The target is a transcriptional regulator from Bacteroidota, or possibly one domain of it, with this sequence: MSIKEKYFKLFRENNGRLSETELGEKLGLDETETHRIIAQLLTEYKIEYKQNKACDYSLFKPPKPRRKNDKY

The starting antibody Fv, numbered sequentially along each chain, is: VH: EVQLVQSGAEVKKPGSSVKVSCKASGGTISDFAISWVRQAPGQGLEWMGGYLPSIGRTNYAQKFQGRVTITADESTSTAYMELSSLRSEDTAVYYCAREAPTKILGELIPIPGLAYWGQGTLVTVSS VL: DIQMTQSPSSLSASVGDRVTITCRASQSVGFLLNWYQQKPGKAPKLLIYDYKFRPSGVPSRFSGSGSGTDFTLTISSLQPEDFATYYCQQSLSGIYTFGQGTKLEIK

Structure prediction before any mutation:
């Protein structure tokens, strides 16, 4: 498993309990290295910049399509 | 060190197409994002589109959607940008640009900034 | 597409001055903001990536700061070779965008 895949697995399991930097420390990443992994996950649409508890990022949620029955 | 070498200057008529090539001469082309950026005379930088290996697809700026096609040939380490339905406003220098790698725990991870730039290709559109 | 707005559009300064250039995004880009230097007739050169990090070979007088929507490039002691146009660029979305540029003239 790549370091990016390991980080994302921990990220999902963590669910905002630890900050993104603290989570990187659990994998032996410094702040710079963690930022690189976060950048990859952001550009891959796996996470988004939206605070979740102690973490500045949340799982990416695509925009909900408008249903034909929904009130506009 | 990666060098990006672009095809030569072109003069085109309105309504035609141009295809600019960008050959990488010190690394592979598919593992890192590659962008096409243009600059009209006296104007700023304008991102046209790029291939993003992280999501396995090409994205285009809204302004160019439908007119620009970005492709690559791994066997020759060459990327291409084709712009169709040319207008005089498309007169510009066209650059290819690419990410550089950094190493994290033995793995090569791209740095999002565009560290490597081609020399630019002047495309002139005139009647 | 995320719009990037730089301030000022141009400025003049003397060798040795401290210079700041700002960049504002129309929505948050987190820390995914890069800076480029471009001299006339040349391709742009990456100065700062991910808001504050310098690539190898970039002088330490260049620094970046900020987050979210507001970012700053600082040149701590202006040198004659720093005459150029500077661009910010966001790389958060899959559609990159550049600021309109800031032209720096040396008095």
């Amino acid at each position: 498993m790549s370091i990016k895949e390991k980080y994302f697995k921990l990220f999902r399991e963590n669910n905002g309990r630890l900050s993104e930097t603290e989570l990187g420390e659990k994998l032996g990443l410094d702040e710079t290295e963690t930022h690189r992994i976060i950048a990859q996950l952001l550009t891959e649409y796996k996470i988004e910049y939206k605070q979740n508890k102690a973490c500045d990022y949340s799982l990416f949620k695509p925009p909900k399509p408008r249903r034909k029955n929904d009130k506009y | 060190e990666v060098q990006l070498v672009q095809s030569g200057a072109e003069v085109k008529k309105p309504g035609s197409s141009v295809k600019v090539s960008c050959k990488a001469s010190g690394g592979t082309i598919s593992d890192f994002a590659i962008s096409w950026v243009r600059q009209a005379p006296g104007q700023g930088l304008e991102w046209m589109g790029g291939y993003l290996p992280s999501i396995g697809r090409t994205n285009y700026a809204q302004k160019f959607q439908g007119r620009v096609t970005i492709t690559a040939d791994e066997s020759t380490s060459t990327a291409y940008m084709e712009l169709s339905s040319l207008r005089s406003e498309d007169t510009a220098v066209y650059y290819c640009a690419r990410e550089a790698p950094t190493k994290i725990l033995g793995e090569l991870i791209p740095i999002p900034g565009l560290a490597y730039w081609g020399q630019g290709t002047l495309v002139t559109v005139s009647s | 597409d995320i719009q990037m707005t730089q301030s000022p559009s141009s400025l003049s300064a003397s060798v040795g001055d401290r210079v700041t250039i700002t960049c504002r995004a129309s929505q948050s880009v987190g820390f995914l903001l890069n800076w480029y230097q471009q001299k006339p007739g040349k391709a742009p050169k990456l100065l700062i990536y991910d808001y504050k990090f310098r690539p190898s070979g970039v002088p330490s007088r260049f620094s970046g700061s900020g987050s979210g929507t507001d970012f700053t490039l600082t040149i701590s002691s202006l040198q004659p070779e720093d005459f150029a146009t500077y661009y910010c660029q966001q790389s958060l979305s899959g559609i990159y965008t550049f600021g309109q540029g800031t032209k720096l003239e040396i008095k």

Every structure and binding outcome described here is a computational prediction, not a measurement.

Is there any binding benefit from heavy-chain P110S together with P112L? None: the pair is a predicted liability. These CDR-H3 prolines only graze the target, P110 at its R36 and Q40, and P112 at its R36. Without them, the complex cannot be placed reliably. Proline restricts the backbone, so one or both may hold the loop in shape. The starting design remains the current lead.

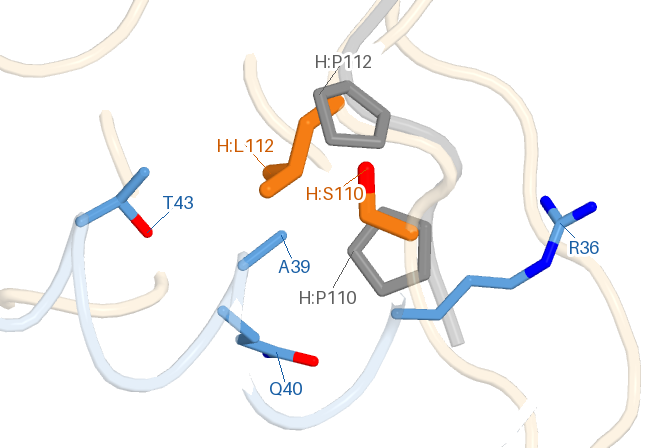
Heavy-chain P110S and P112L with the target's R36, A39, Q40 and T43; in close-ups, old side chains are gray, new ones orange and target residues blue. Each close-up shows one of several predicted models, with close polar atoms joined by dashes; the text goes by what most predictions agree on, which may be fewer bonds.

What is the predicted effect of heavy-chain E107G on binding? Negative. In CDR-H3, E107 rests against the target's S2 and I3 and hydrogen-bonds to the backbone of I3. Glycine leaves no dependable model of the complex, perhaps because it both removes that anchor and loosens the loop. The glutamate stays.

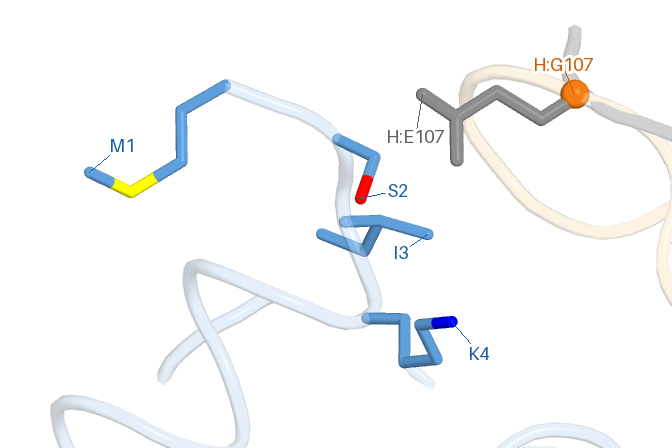
Heavy-chain E107G with the target's M1, S2, I3 and K4.

Does heavy-chain N59L with light-chain S28G give the target a stronger partner than the current lead? No, a roughly equivalent one in the prediction. Heavy-chain position 59, in CDR-H2, has no lasting contact before or after. Light-chain S28, in CDR-L1, gives up only a faint touch on the target's Y49. Little changes at the interface, and neither mutation is kept.

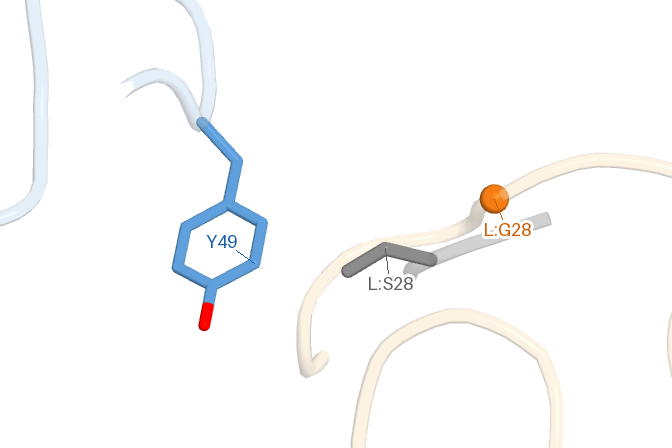
Light-chain S28G with the target's Y49.

Suppose we introduce heavy-chain L105N: what happens to binding? It is predicted to stay about the same. This CDR-H3 leucine sits against the target's hydrophobic I3 and L29, whereas the polar asparagine just brushes I3. Losing that packing costs surprisingly little, which suggests the design does not depend on it. The current lead is unchanged.

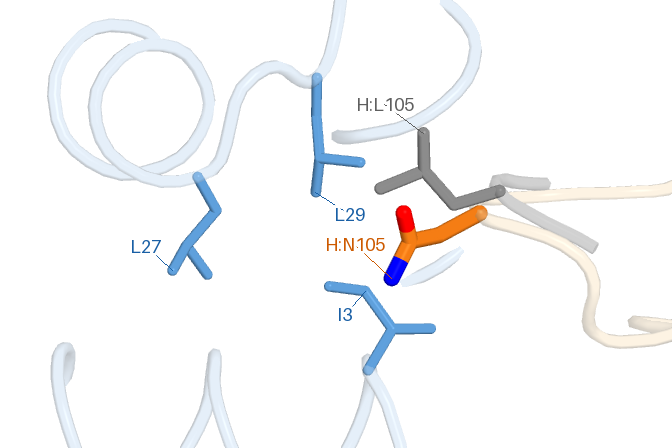
Heavy-chain L105N with the target's I3, L27 and L29.

Can light-chain D50E be regarded as beneficial for engaging the target? Yes, it is predicted to be beneficial. In CDR-L2, D50 already forms a salt bridge with the target's R36, a helix residue. Glutamate, one methylene longer, keeps the bridge and also lies against the arginine.

The extra reach may let the Fv settle differently. Heavy-chain L52 now meets the target's T43, heavy-chain S54 hydrogen-bonds to its E44, and heavy-chain R57 leans on its Y45. Meanwhile, heavy-chain I109 leaves the target's Q40 and light-chain F53 draws back from its T32. This design becomes the current lead.

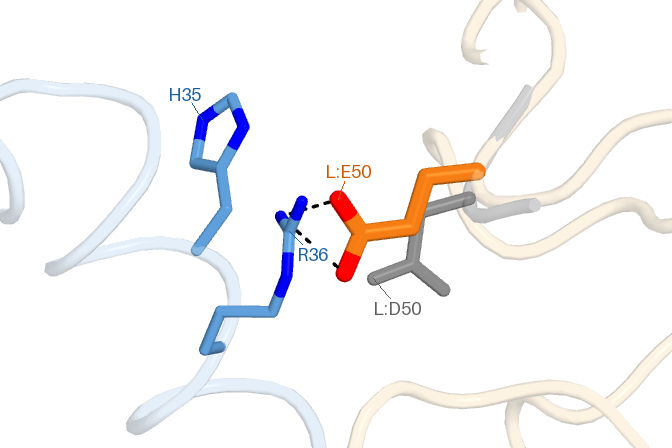
Light-chain D50E with the target's H35 and R36.

Does any binding benefit come from light-chain E50D combined with G94K? None: this is a large predicted liability. The step shortens the acid that holds the target's R36 and puts a long, charged side chain in CDR-L3, where glycine skims the target's Y45. No trustworthy binding arrangement emerges, and this step alone cannot divide the blame. Both mutations are dropped.

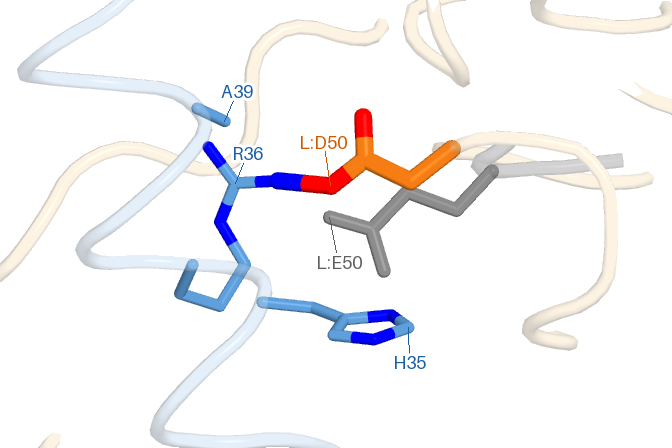
Light-chain E50D with the target's H35, R36 and A39.

How do light-chain Y49R and L92F together affect predicted binding? Negatively. The light-chain framework Y49 hydrogen-bonds to the target's R36 and rests against it, while arginine sets a positive charge beside another. In CDR-L3, F92 keeps the leucine's contacts with the target's L42 and Y49 and adds its Y57.

Elsewhere, heavy-chain N59 and I109 gain contacts, while heavy-chain P112 and light-chain F31 lose some. Charge repulsion is a plausible cause, but neither mutation is isolated, and neither is kept.

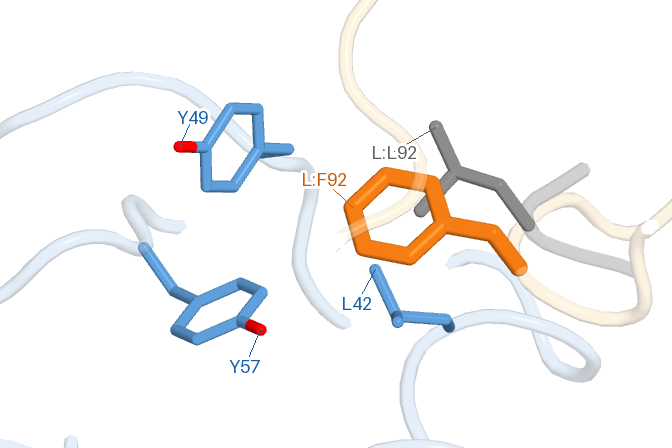
Light-chain L92F with the target's L42, Y49 and Y57.

Would light-chain I95F give the target a stronger partner than the current lead? Yes, a stronger one is predicted. In CDR-L3, isoleucine hardly reaches the target's Y45, a loop residue, whereas phenylalanine settles against it. The broad aromatic ring probably suits the tyrosine better. The gain comes even though heavy-chain T102 and I104 lose their packing with the target's R36, and light-chain Y49 loses its hydrogen bond to it. F95 joins E50 in the current lead.

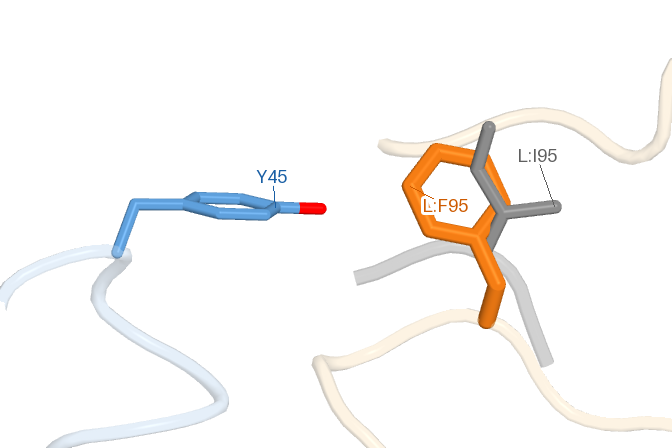
Light-chain I95F with the target's Y45.

What happens to binding if we introduce heavy-chain R57Y? Predicted binding holds about level. Arginine and tyrosine at this CDR-H2 position both lie against the target's Y45. Each offers a flat surface, so the two may be doing the same job. The current lead keeps its arginine.

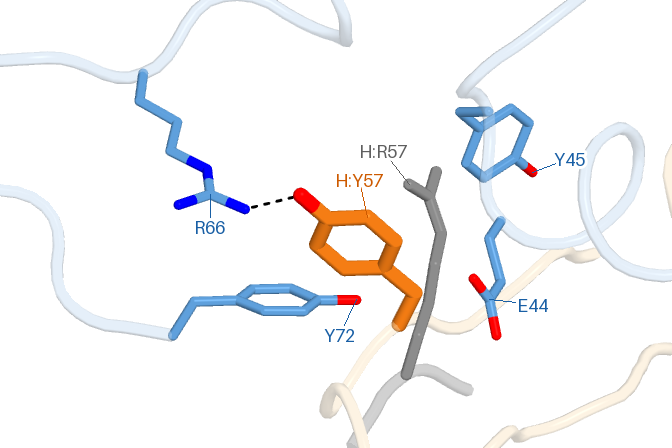
Heavy-chain R57Y with the target's E44, Y45, R66 and Y72.

Can heavy-chain I55A with L105R be counted as beneficial for engagement? Yes, the pair is beneficial in the prediction. The small alanine in CDR-H2 keeps the isoleucine's contact with the target's E44, and neighboring heavy-chain S54 now nestles against E44 too. R105 retains the leucine's contacts with the target's I3 and L29 and adds hydrogen bonds to the backbone of its L27 and G28.

Arginine seems well suited here, with a hydrocarbon stem for packing and a tip that donates to backbone carbonyls. Still, the gain cannot be assigned to either mutation alone. Both enter the current lead, although light-chain S93 loses a backbone hydrogen bond to the target's Y45.

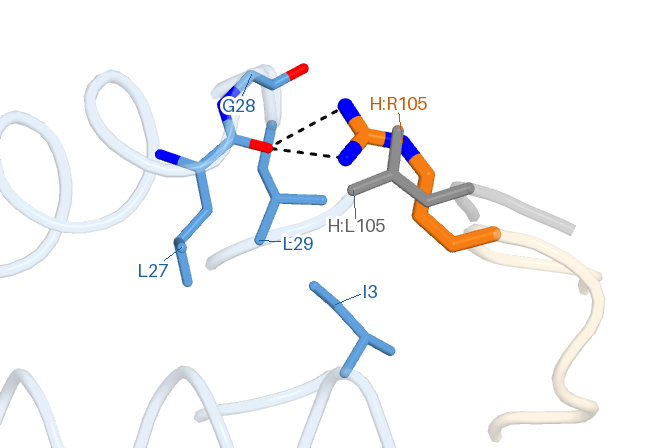
Heavy-chain L105R with the target's I3, L27, G28 and L29.

Is there a binding benefit from heavy-chain I109Y? The prediction shows no real benefit and no harm. This CDR-H3 isoleucine sits against the target's R36. Tyrosine instead reaches its I3, K4 and I37 and hydrogen-bonds to the backbone of K4. Heavy-chain S54 gains a hydrogen bond to the target's Q40, but heavy-chain E107 loses its packing with the target's I3. Gains and losses appear to cancel, and I109 stays.

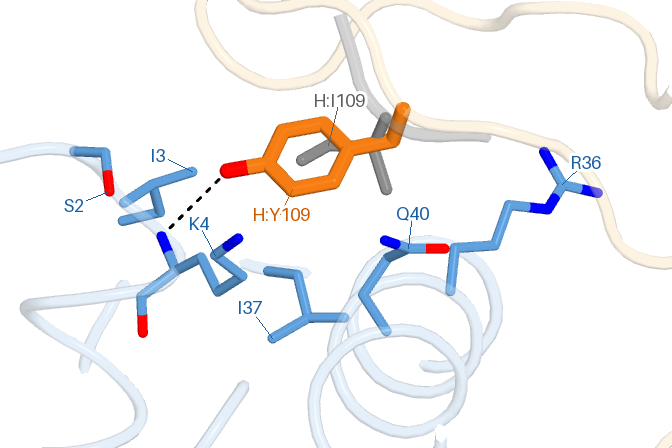
Heavy-chain I109Y with the target's S2, I3, K4, R36, I37 and Q40.

What does heavy-chain P112E do to predicted binding? The effect is strongly negative. Proline lightly touches the target's R36 and A39, while glutamate presses against A39. Heavy-chain R105 trades its hydrogen bond to the target's L27 backbone for a salt bridge with its E33, and light-chain Y49 and S93 regain their hydrogen bonds.

These contacts do not explain so large a drop. As in the first step, losing proline may disturb CDR-H3, and a charge beside a small hydrophobic residue could add to the cost. P112 is retained.

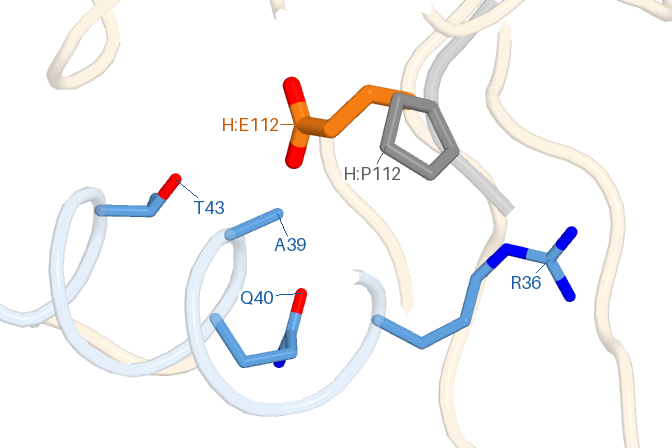
Heavy-chain P112E with the target's R36, A39, Q40 and T43.

Does light-chain E50D on its own give the target a stronger partner than the current lead? No, a far weaker one is predicted. The salt bridge with the target's R36 disappears, leaving aspartate in glancing contact with its H35. Heavy-chain I104 takes up contact with that arginine as heavy-chain I111 loses it, and heavy-chain R105 lets go of the target's L27 backbone. Aspartate could make the bridge in the starting design, but the present arrangement seems to need the longer acid. E50 stays.

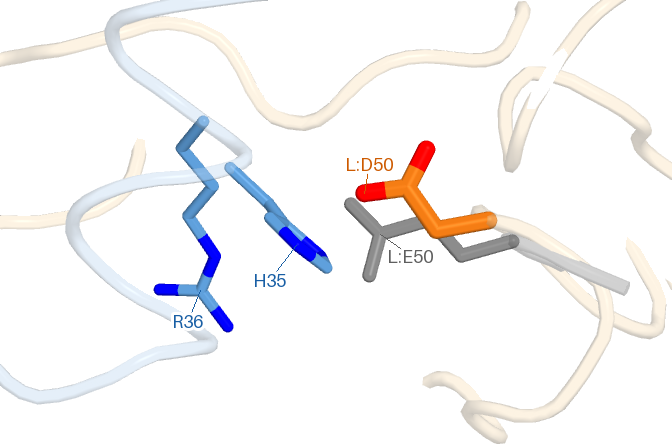
Light-chain E50D with the target's H35 and R36.

Suppose we introduce light-chain Y49D: how does binding respond? Predicted binding decreases sharply. The framework tyrosine now only grazes the target's R36, and aspartate forms a salt bridge with it, so the contacts do not account for the loss. Designs with either charge here have fared worse, which hints that the ring supports the surrounding loops. Aspartate would also crowd negative charge next to light-chain E50. The tyrosine is kept.

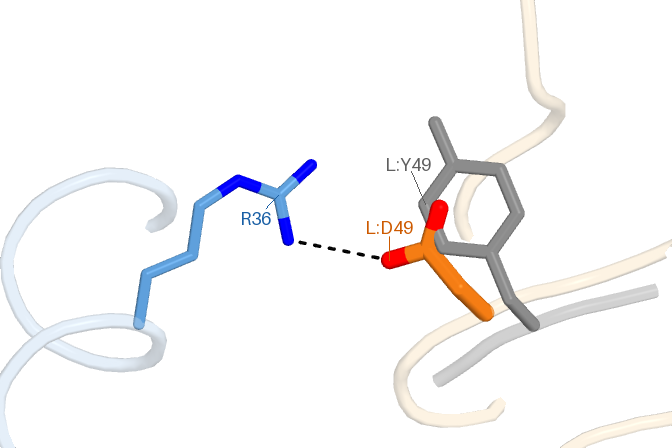
Light-chain Y49D with the target's R36.

Can light-chain F53K be regarded as helpful for engaging the target? No, it is predicted to be largely inconsequential. In CDR-L2, phenylalanine makes only slight contact with the target's T32. Lysine hydrogen-bonds to T32 but brings positive charge near the target's R36, while heavy-chain R105 gains a salt bridge with the target's E33. Attraction and repulsion may offset each other, and the current lead stands.

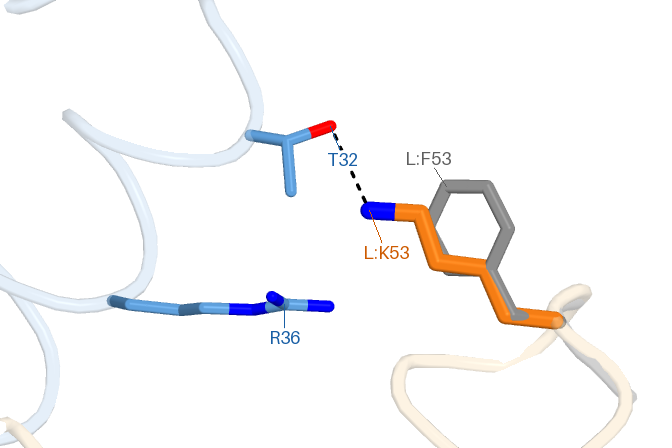
Light-chain F53K with the target's T32 and R36.

Does heavy-chain S54D bring any binding benefit? None: it is a predicted liability. The CDR-H2 serine rests against the target's E44 and hydrogen-bonds to it. Aspartate gains a salt bridge with the target's K4 and a hydrogen bond to its Q40, but places negative charge beside E44. Heavy-chain R105 again swaps the target's L27 backbone for its E33. Replacing a hydrogen bond with repulsion probably outweighs the gains, and S54 remains.

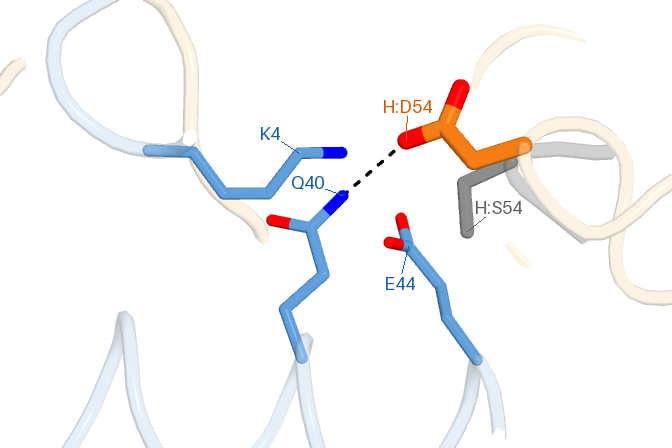
Heavy-chain S54D with the target's K4, Q40 and E44.

What is the predicted effect of heavy-chain A55I together with P112E? Strongly negative. The restored isoleucine touches the target's Y45 as well as its E44, and the glutamate meets its A39 and hydrogen-bonds to its T43. Light-chain S93 regains its backbone hydrogen bond, while heavy-chain R105 comes off the target's I3. P112E alone already causes a large predicted loss, so this step says little about position 55. Neither mutation is kept.

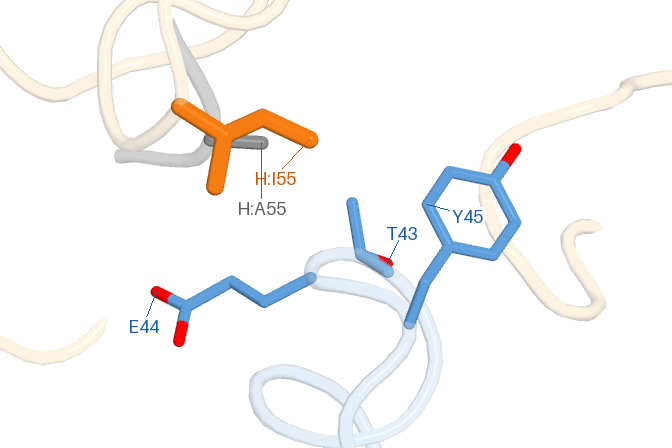
Heavy-chain A55I with the target's T43, E44 and Y45.

The best design overall carries light-chain D50E and I95F with heavy-chain I55A and L105R. It is predicted to bind far better than the starting design, with moderate confidence in the modelled interface. Its sequence is: VH: EVQLVQSGAEVKKPGSSVKVSCKASGGTISDFAISWVRQAPGQGLEWMGGYLPSAGRTNYAQKFQGRVTITADESTSTAYMELSSLRSEDTAVYYCAREAPTKIRGELIPIPGLAYWGQGTLVTVSS VL: DIQMTQSPSSLSASVGDRVTITCRASQSVGFLLNWYQQKPGKAPKLLIYEYKFRPSGVPSRFSGSGSGTDFTLTISSLQPEDFATYYCQQSLSGFYTFGQGTKLEIK

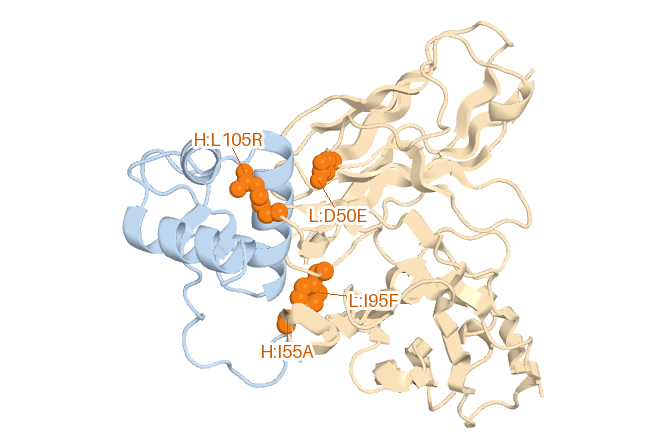
The whole final complex, with the target pale blue, the binder pale orange and side chains that differ from the start as orange spheres.

The predictions favor a binder that follows the target's helix from E33 to E44. At the target's R36, they favor the long acid of light-chain E50, with hydrophobic support from heavy-chain I109 and I111. Heavy-chain I104 covers the target's E33 and I37, and light-chain F31 covers its H35 and I38. At the target's E44, they favor a neutral hydrogen-bond donor, heavy-chain S54, with a small alanine beside it.

The target's Y45 suits flat side chains, such as arginine or tyrosine at heavy-chain 57. Phenylalanine at light-chain 95 also improves the prediction, although its contact is not among the main ones in the final model. Near the target's I3 and its L27 to L29 stretch, the favored residues both pack and hydrogen-bond to backbone, as heavy-chain E107 and R105 do.

The predictions argue against shortening light-chain E50, putting a charge at light-chain 49, placing an acid at heavy-chain 54 beside the target's E44, or reducing heavy-chain E107 to glycine. They also favor keeping the CDR-H3 prolines, especially P112. A new salt bridge is no guarantee of better predicted binding, and a residue that hardly meets the target can still be costly to replace.